# Substitutions in a minibinder for RsmD

The target is the 16S rRNA (guanine(966)-N(2))-methyltransferase RsmD from a Halanaerobiaceae bacterium.

Target sequence: MRIIAGEAKGRKLKSIKVTSTRPTPDRIKESVFNIISPYLPVDKGLDLFAGFGGMGIEALSRGVRFFTFVERDFRNCRIIKENLGLAGFQDRALVRKEDVREFLLQSEEKYDLIFLDPPYREGLVGDTIKLIIEGEILNEDGIIVAEYEKELEPAVPPGTELLTERHYGDTGISVFKKEE

Starting binder: QEIDEEKLSPKEREILDKLYEEFNKKFGGVQYPPNGNDEEVKEWNAVDEYMLKEMREALEKAKQ

Folding the sequences together gives this model.
Amino acid sequence: MRIIAGEAKGRKLKSIKVTSTRPTPDRIKESVFNIISPYLPVDKGLDLFAGFGGMGIEALSRGVRFFTFVERDFRNCRIIKENLGLAGFQDRALVRKEDVREFLLQSEEKYDLIFLDPPYREGLVGDTIKLIIEGEILNEDGIIVAEYEKELEPAVPPGTELLTERHYGDTGISVFKKEE
Amino acid sequence: QEIDEEKLSPKEREILDKLYEEFNKKFGGVQYPPNGNDEEVKEWNAVDEYMLKEMREALEKAKQ
């Protein structure tokens, strides 16, 4: 996988083909950033279920000032750290080896942009967004970008408003904001 | 020095996958901060060094 645009455009990022973790394909990553470009730049981003860090690192390259990466698998966390070094963004990131639910329940930070691409399990996208909203983790004008398998498309979570929804093959992308 | 996970045999991969399961249970809440918080960076590096040592030893034993 590679950085598509911005400060580190063209740099190749590491991934492990033999893990259960799959990186977002470059074409889907490009489409997400086309969708969210009207909301950028922002100060603080959060990459939940971060995998190899591809989404958060792309956002850093496009001018988001700081990103927190939450990933429970230490092998993936090592790859995220390596990728931040390859991109030159190590000083603009925090990598947390942690369960996403535990992180969200304990976080005292607010974020402007939140990516979530949880493992494909019914209800996990909705449950995670509920924790974000109830924990006041999302800033007033912030957005949540959810990636999911289209057969597991989430309902619009209470307390949110659906801004955009797109499908790319078997992948769904929904963008939510906090309901006013 | 580093383990090239793409060149592992199926047996070696199974060994590493099991070790990572144990590492993930053992090490929680570890983080890599920006700007050189020396204590947290030292903790991360110590965990990383421990894991690399365990993996190399396990792979070496598997060759015997």

All structures and changes in binding described here are computed predictions, not measurements.

## The first helix and the strand

Q: The first trial changes binder tyrosine 20 to asparagine. What happens without the ring that lies against target Arg75 and hydrogen-bonds to Arg78?

A: Predicted binding is essentially unchanged, and the starting binder remains the working design. Asn20 touches target Asp73 and hydrogen-bonds to the backbone of Arg72 and Phe74, which may compensate for the tyrosine's contacts.

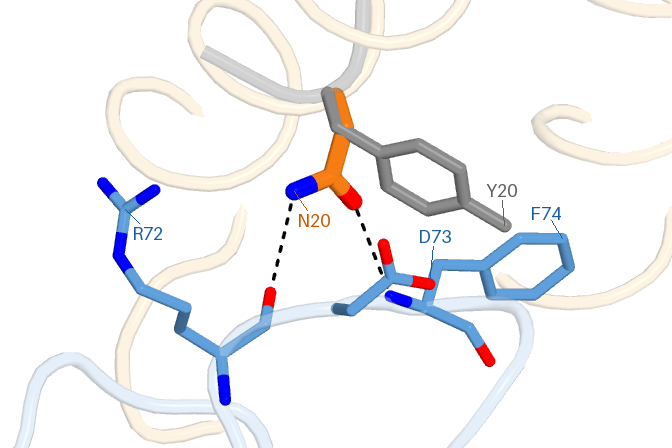
Tyrosine 20 to asparagine, with the old binder overlaid on the new pose: old side chain gray, new one orange, and target Arg72, Asp73 and Phe74 blue. The close-ups each come from a single predicted structure, whose polar contacts are dashed; some don't hold up in repeat predictions, and the text doesn't count them.

Q: Binder Gln31 rests on target Leu94 and Arg96 and hydrogen-bonds to the arginine. What does glutamine 31 to glutamate do?

A: It is predicted to be damaging and is not kept. An acid beside an arginine looks attractive, but the model finds no reliable pose, so contacts cannot explain the result.

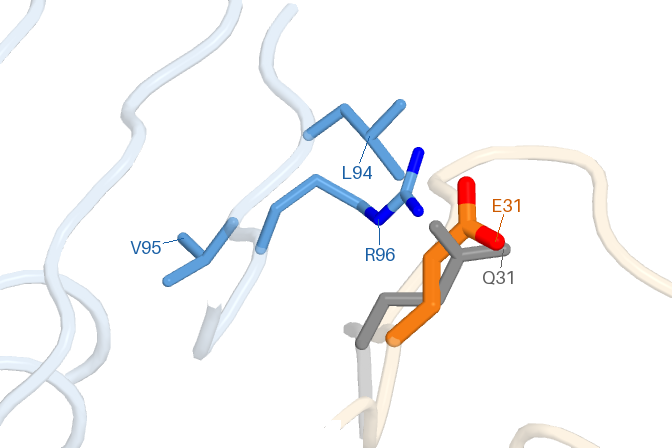
Glutamine 31 to glutamate, near target Leu94, Val95 and Arg96.

Q: Binder Asn24 hydrogen-bonds to target Asp73, Lys97 and the backbone of Phe74, while Asn35 grazes Asp91. How do asparagine 24 to histidine and asparagine 35 to lysine fare together?

A: The calculation strongly disfavors the pair, which is dropped. The binder cannot be placed with confidence. A ring may fit poorly among Asn24's polar partners, though neither substitution is tested alone.

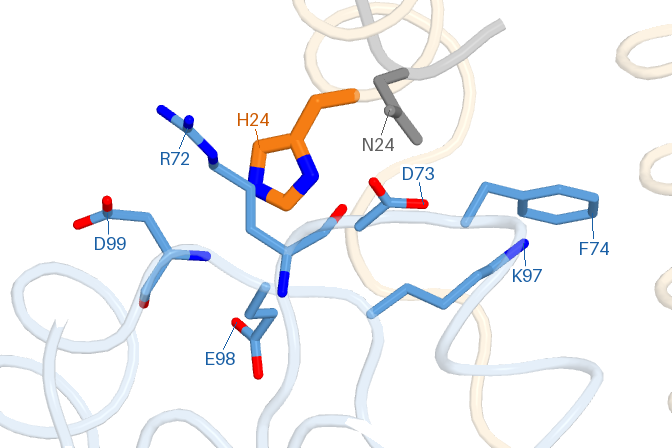
Asparagine 24 to histidine, among target residues including Asp73, Phe74 and Lys97.

Q: What about asparagine 24 to tyrosine, at that same polar site, with glycine 29 to asparagine, where the binder's backbone bonds to that of target Lys97?

A: This is a large predicted loss, and the working design stays. Again there is no dependable pose. Both rings at position 24 accompany losses, suggesting a need for a compact amide, although Asn29 could contribute.

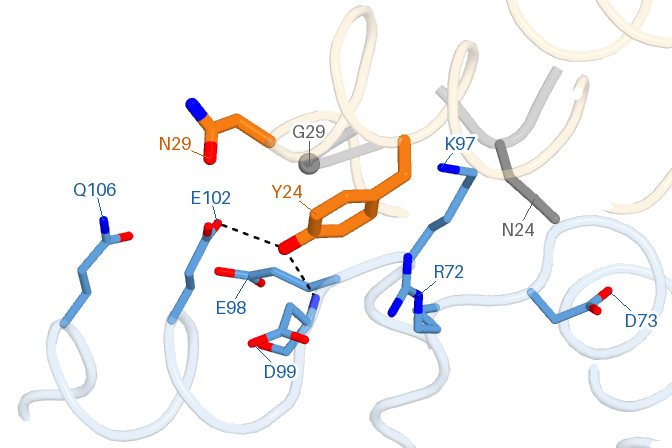
Asparagine 24 to tyrosine and glycine 29 to asparagine, near target Asp73, Lys97 and Glu98.

## The loops and the second helix

Q: The next trial pairs glutamate 6 to asparagine with glycine 29 to lysine. Binder Glu6 only brushes target Ser15, and Gly29 offers its backbone to Lys97. What follows?

A: The binder is predicted to bind much more tightly and becomes the working design. Asn6 hydrogen-bonds to the target's Ser15 backbone and touches Ile16. Lys29 lies against target Glu98, a plausible match of charges despite nearby Arg96. Either substitution could be responsible.

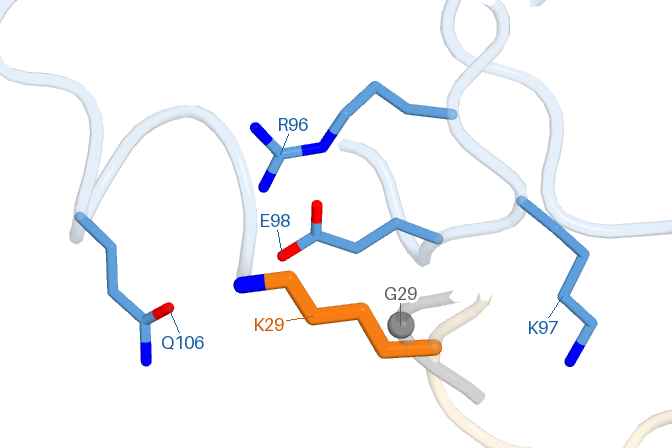
Glycine 29 to lysine, near target Arg96, Lys97, Glu98 and Gln106.

Q: Binder Gly28 skims target Lys97 and Glu98, while Asp48 touches Phe74 and forms a salt bridge with Arg78. What comes of glycine 28 to proline plus aspartate 48 to glutamate?

A: Predicted binding is improved, and both are carried forward. The longer Glu48 keeps the salt bridge and also packs along target Arg78. Pro28 makes little contact but may stiffen its loop; the two effects cannot be separated.

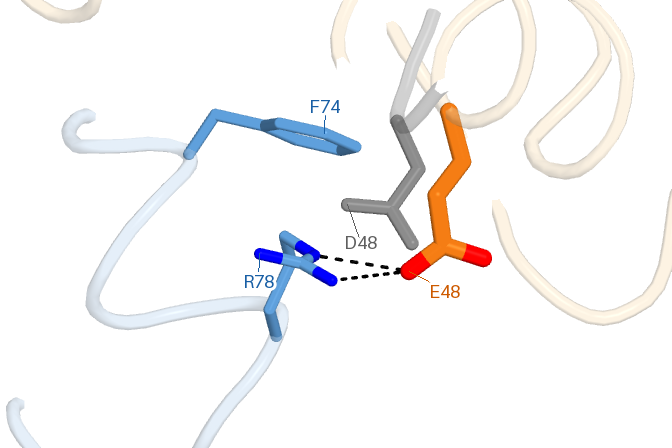
Aspartate 48 to glutamate, beside target Phe74 and Arg78.

Q: Binder Trp44 covers target Phe74, Cys77, Arg78, Lys81 and Val95. How does tryptophan 44 to phenylalanine compare?

A: It is predicted to be advantageous and joins the working design. Phe44 retains these partners except Val95, and binder Val41 now meets target Arg96. The smaller ring probably still covers this greasy patch while letting neighbors settle closer.

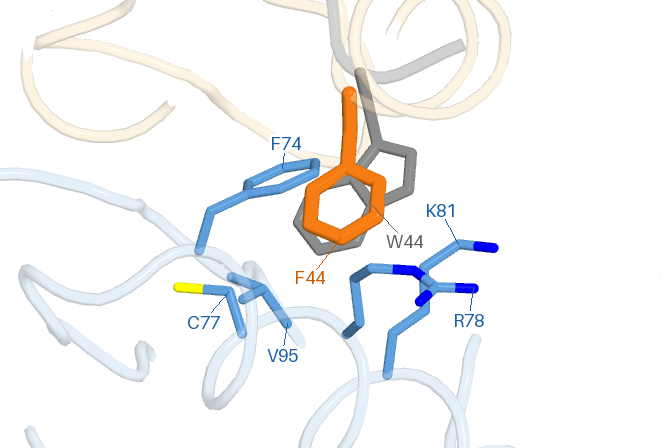
Tryptophan 44 to phenylalanine, against target Phe74, Cys77, Arg78, Lys81 and Val95.

## The strand and the helix faces

Q: Binder Leu16 scarcely reaches target Arg75, and Gln31 contacts Leu94 and Arg96. What is the effect of leucine 16 to tyrosine with glutamine 31 to isoleucine?

A: The pair is predicted to bind more weakly and is set aside. Tyr16 packs on target Arg75, but binder Glu5 loses its salt bridge there. Ile31 preserves the packing yet cannot hydrogen-bond to Arg96. Either missing polar contact might matter.

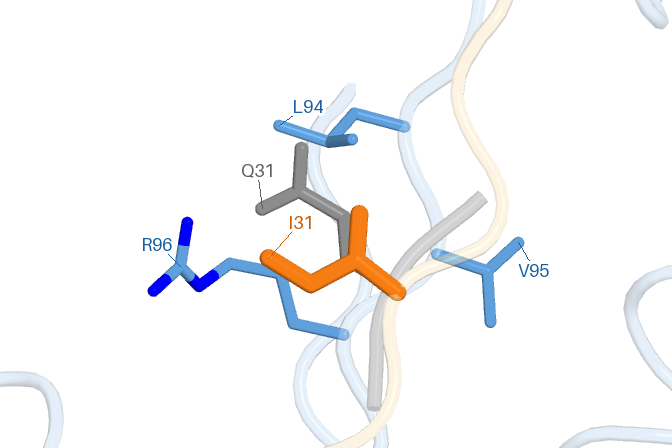
Glutamine 31 to isoleucine, near target Leu94, Val95 and Arg96.

Q: In the working design, Lys29 forms a salt bridge with target Glu98 and a hydrogen bond with Gln106, while Gln31 bonds to Arg96. What if a trial makes lysine 29 to histidine and glutamine 31 to phenylalanine?

A: Predicted binding is greatly reduced, so neither stays. His29 still touches target Glu98 and hydrogen-bonds to Glu102, but the salt bridge disappears. Phe31 lies on Arg96 without the hydrogen bond or the Leu94 contact. Both changes plausibly loosen this edge.

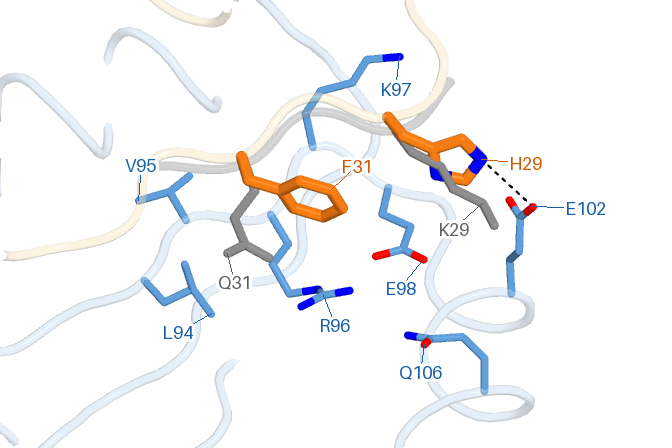
Lysine 29 to histidine and glutamine 31 to phenylalanine, near target Leu94, Arg96, Glu98 and Glu102.

Q: Binder Glu2 has no stable partner, Leu16 grazes target Arg75, and Met51 rests on Phe74 and Arg78. What results from glutamate 2 to aspartate, leucine 16 to valine and methionine 51 to alanine?

A: The calculation favors the combination, which becomes the working design. Asp2 forms a salt bridge with target Arg78, though it lies near the like-charged Glu82. Val16 and Ala51 make only glancing contact. Binder Leu52 now packs on Arg78 and Glu48 also pairs with Lys81, so trimming the methionine may make room, but no substitution is isolated.

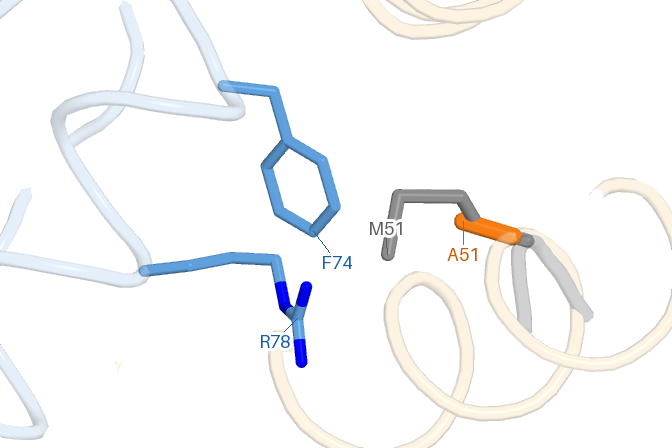
Methionine 51 to alanine, beside target Phe74 and Arg78.

## Around target Arg75 and Arg78

Q: Binder Tyr20 now spans target Phe74, Arg75 and Arg78, hydrogen-bonding to the last, which Leu52 also touches. How does tyrosine 20 to glutamine with leucine 52 to valine turn out?

A: It is predicted to be very damaging and is discarded. Gln20 turns to target Asp73 and the Arg72 backbone, Val52 loses steady contact, and binder Asn24 gives up its hydrogen bonds to Asp73 and Phe74. Uncovering Arg78 and disturbing Asn24 may both contribute.

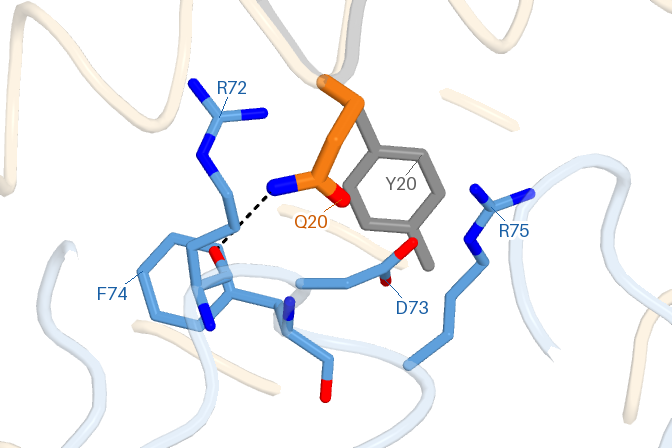
Tyrosine 20 to glutamine, with the old binder overlaid on the new pose, near target Arg72, Asp73, Phe74 and Arg75.

Q: What does tyrosine 20 to histidine do alone, at that same site across target Phe74, Arg75 and Arg78?

A: The binder is predicted to bind far more weakly, so Tyr20 stays. His20 retains only the packing on target Arg75. It seems to lack tyrosine's reach without gaining the backbone hydrogen bonds that may have compensated for asparagine in the starting binder.

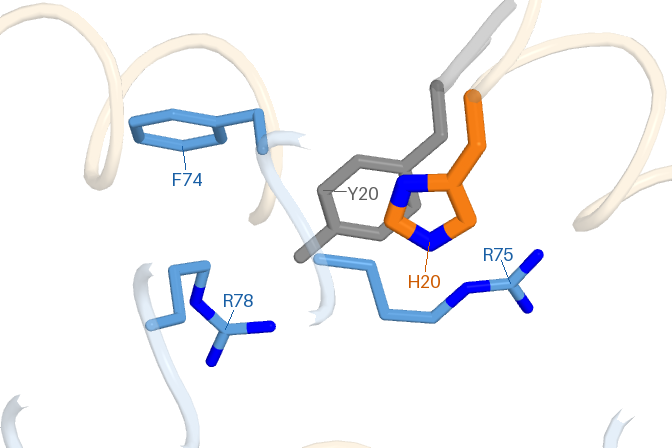
Tyrosine 20 to histidine, beside target Phe74, Arg75 and Arg78.

## Target Arg96, Lys81 and Phe74

Q: Binder Gln31 hydrogen-bonds to target Arg96 and Asn45 to Lys81, while Glu49 has no lasting contact. What happens with glutamine 31 to glutamate, asparagine 45 to leucine and glutamate 49 to alanine?

A: A large predicted loss leaves the working design as it is. Glu31 packs on target Leu94 and Arg96 without the hydrogen bond, and neither Leu45 nor Ala49 engages the target. The lost polar contacts are a likely cause.

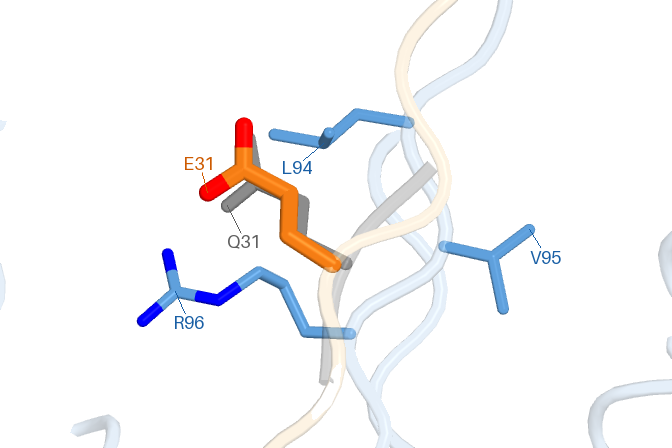
Glutamine 31 to glutamate, with target Leu94, Val95 and Arg96.

Q: Another trial combines lysine 26 to glutamate, at a binder position without steady contact, with glutamine 31 to glutamate and asparagine 45 to leucine, the partners of target Arg96 and Lys81. How does it fare?

A: It is heavily disfavored by the calculation and is not adopted. Glu31 does form a salt bridge with target Arg96, but Glu26 and Leu45 find no partner, and binder Tyr20 no longer packs on Arg78. The new charge pair apparently cannot offset what is lost.

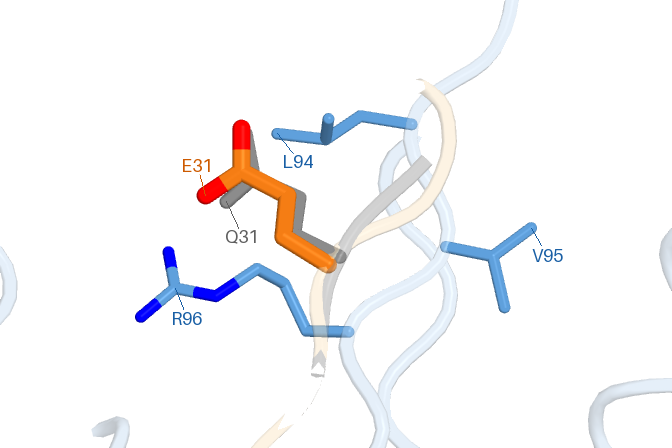
Glutamine 31 to glutamate, alongside target Leu94, Val95 and Arg96.

Q: Suppose glutamine 31 to glutamate, facing target Arg96, comes with glutamate 43 to glutamine, where the binder has no regular target contact. What then?

A: Predicted binding is reduced, and the working design stands. Glu31 again pairs with target Arg96 and Gln43 remains free, but binder Lys29 loses its salt bridge to Glu98. Every replacement of Gln31 accompanies a loss, suggesting that a neutral amide suits this site. The losses are larger when Leu45 is present, hinting that Asn45 matters too.

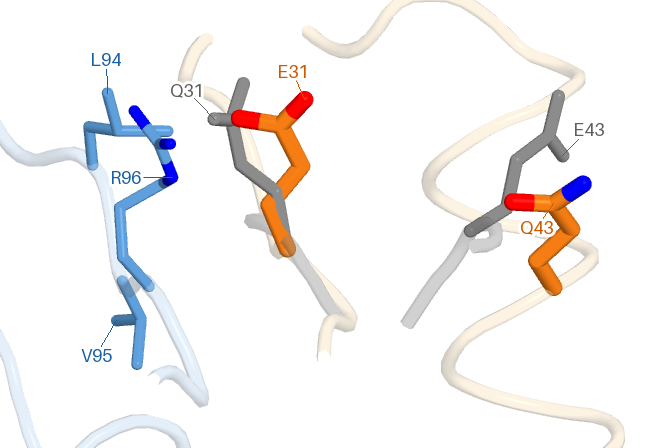
Glutamine 31 to glutamate and glutamate 43 to glutamine, with target Leu94, Val95 and Arg96.

Q: Binder Val16 brushes target Arg75, Asp17 forms a salt bridge with it, and Val47 rests on Phe74. What do valine 16 to alanine, aspartate 17 to tyrosine and valine 47 to isoleucine do?

A: Predicted binding is sharply reduced, and none is kept. Ala16 and Tyr17 have no stable target contact, while Ile47 stays on target Phe74. Losing the salt bridge is a likely cause, though binder Tyr20 and Phe44 also stop packing on Arg78.

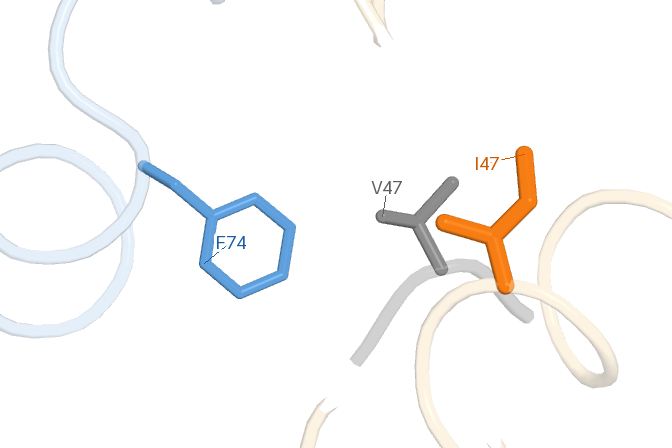
Valine 47 to isoleucine, beside target Phe74.

The best design overall carries Asp2, Asn6, Val16, Pro28, Lys29, Phe44, Glu48 and Ala51. Its modelled interface is confident, and it is predicted to bind much more tightly than the starting binder.

Final binder: QDIDENKLSPKEREIVDKLYEEFNKKFPKVQYPPNGNDEEVKEFNAVEEYALKEMREALEKAKQ

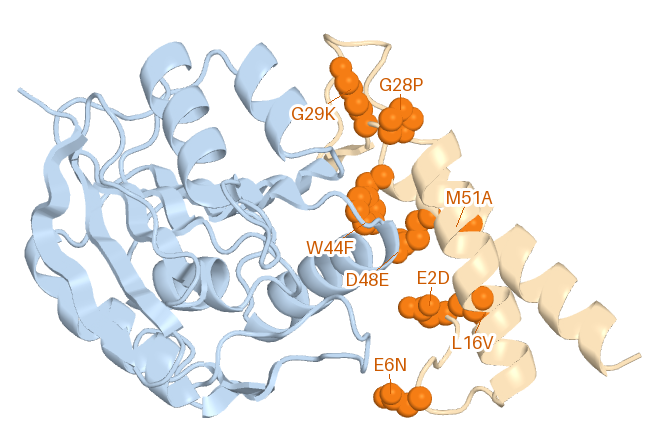
The whole final complex, target pale blue and binder pale orange, with side chains that differ from the start as orange spheres.

## What the target wants

On the target's helix, the predictions favor ring packing surrounded by acids. Binder Tyr20 and Phe44 cover target Phe74 and Arg78, helped by Val47 and Leu52, and phenylalanine is preferred to tryptophan at position 44. Binder Glu5 and Asp17 pair with target Arg75, Asp2 and Glu48 with Arg78, and Glu48 also with Lys81.

Along the target's strand, the favored designs keep backbone bonds from binder Val30 and Tyr32 to target Lys97 and Val95, with a lysine at position 29 facing Glu98. They also keep neutral amides: Asn24 for target Asp73 and the Phe74 backbone, Gln31 for Arg96, and Asn45 for Lys81.

The predictions argue against histidine at binder position 20 and glutamate at 31, even though the latter can form a salt bridge. Less certainly, because they appear only in combinations, they disfavor rings at 24, glutamine at 20, hydrophobic residues at 31 or 45, and giving up the charges at 17 and 29.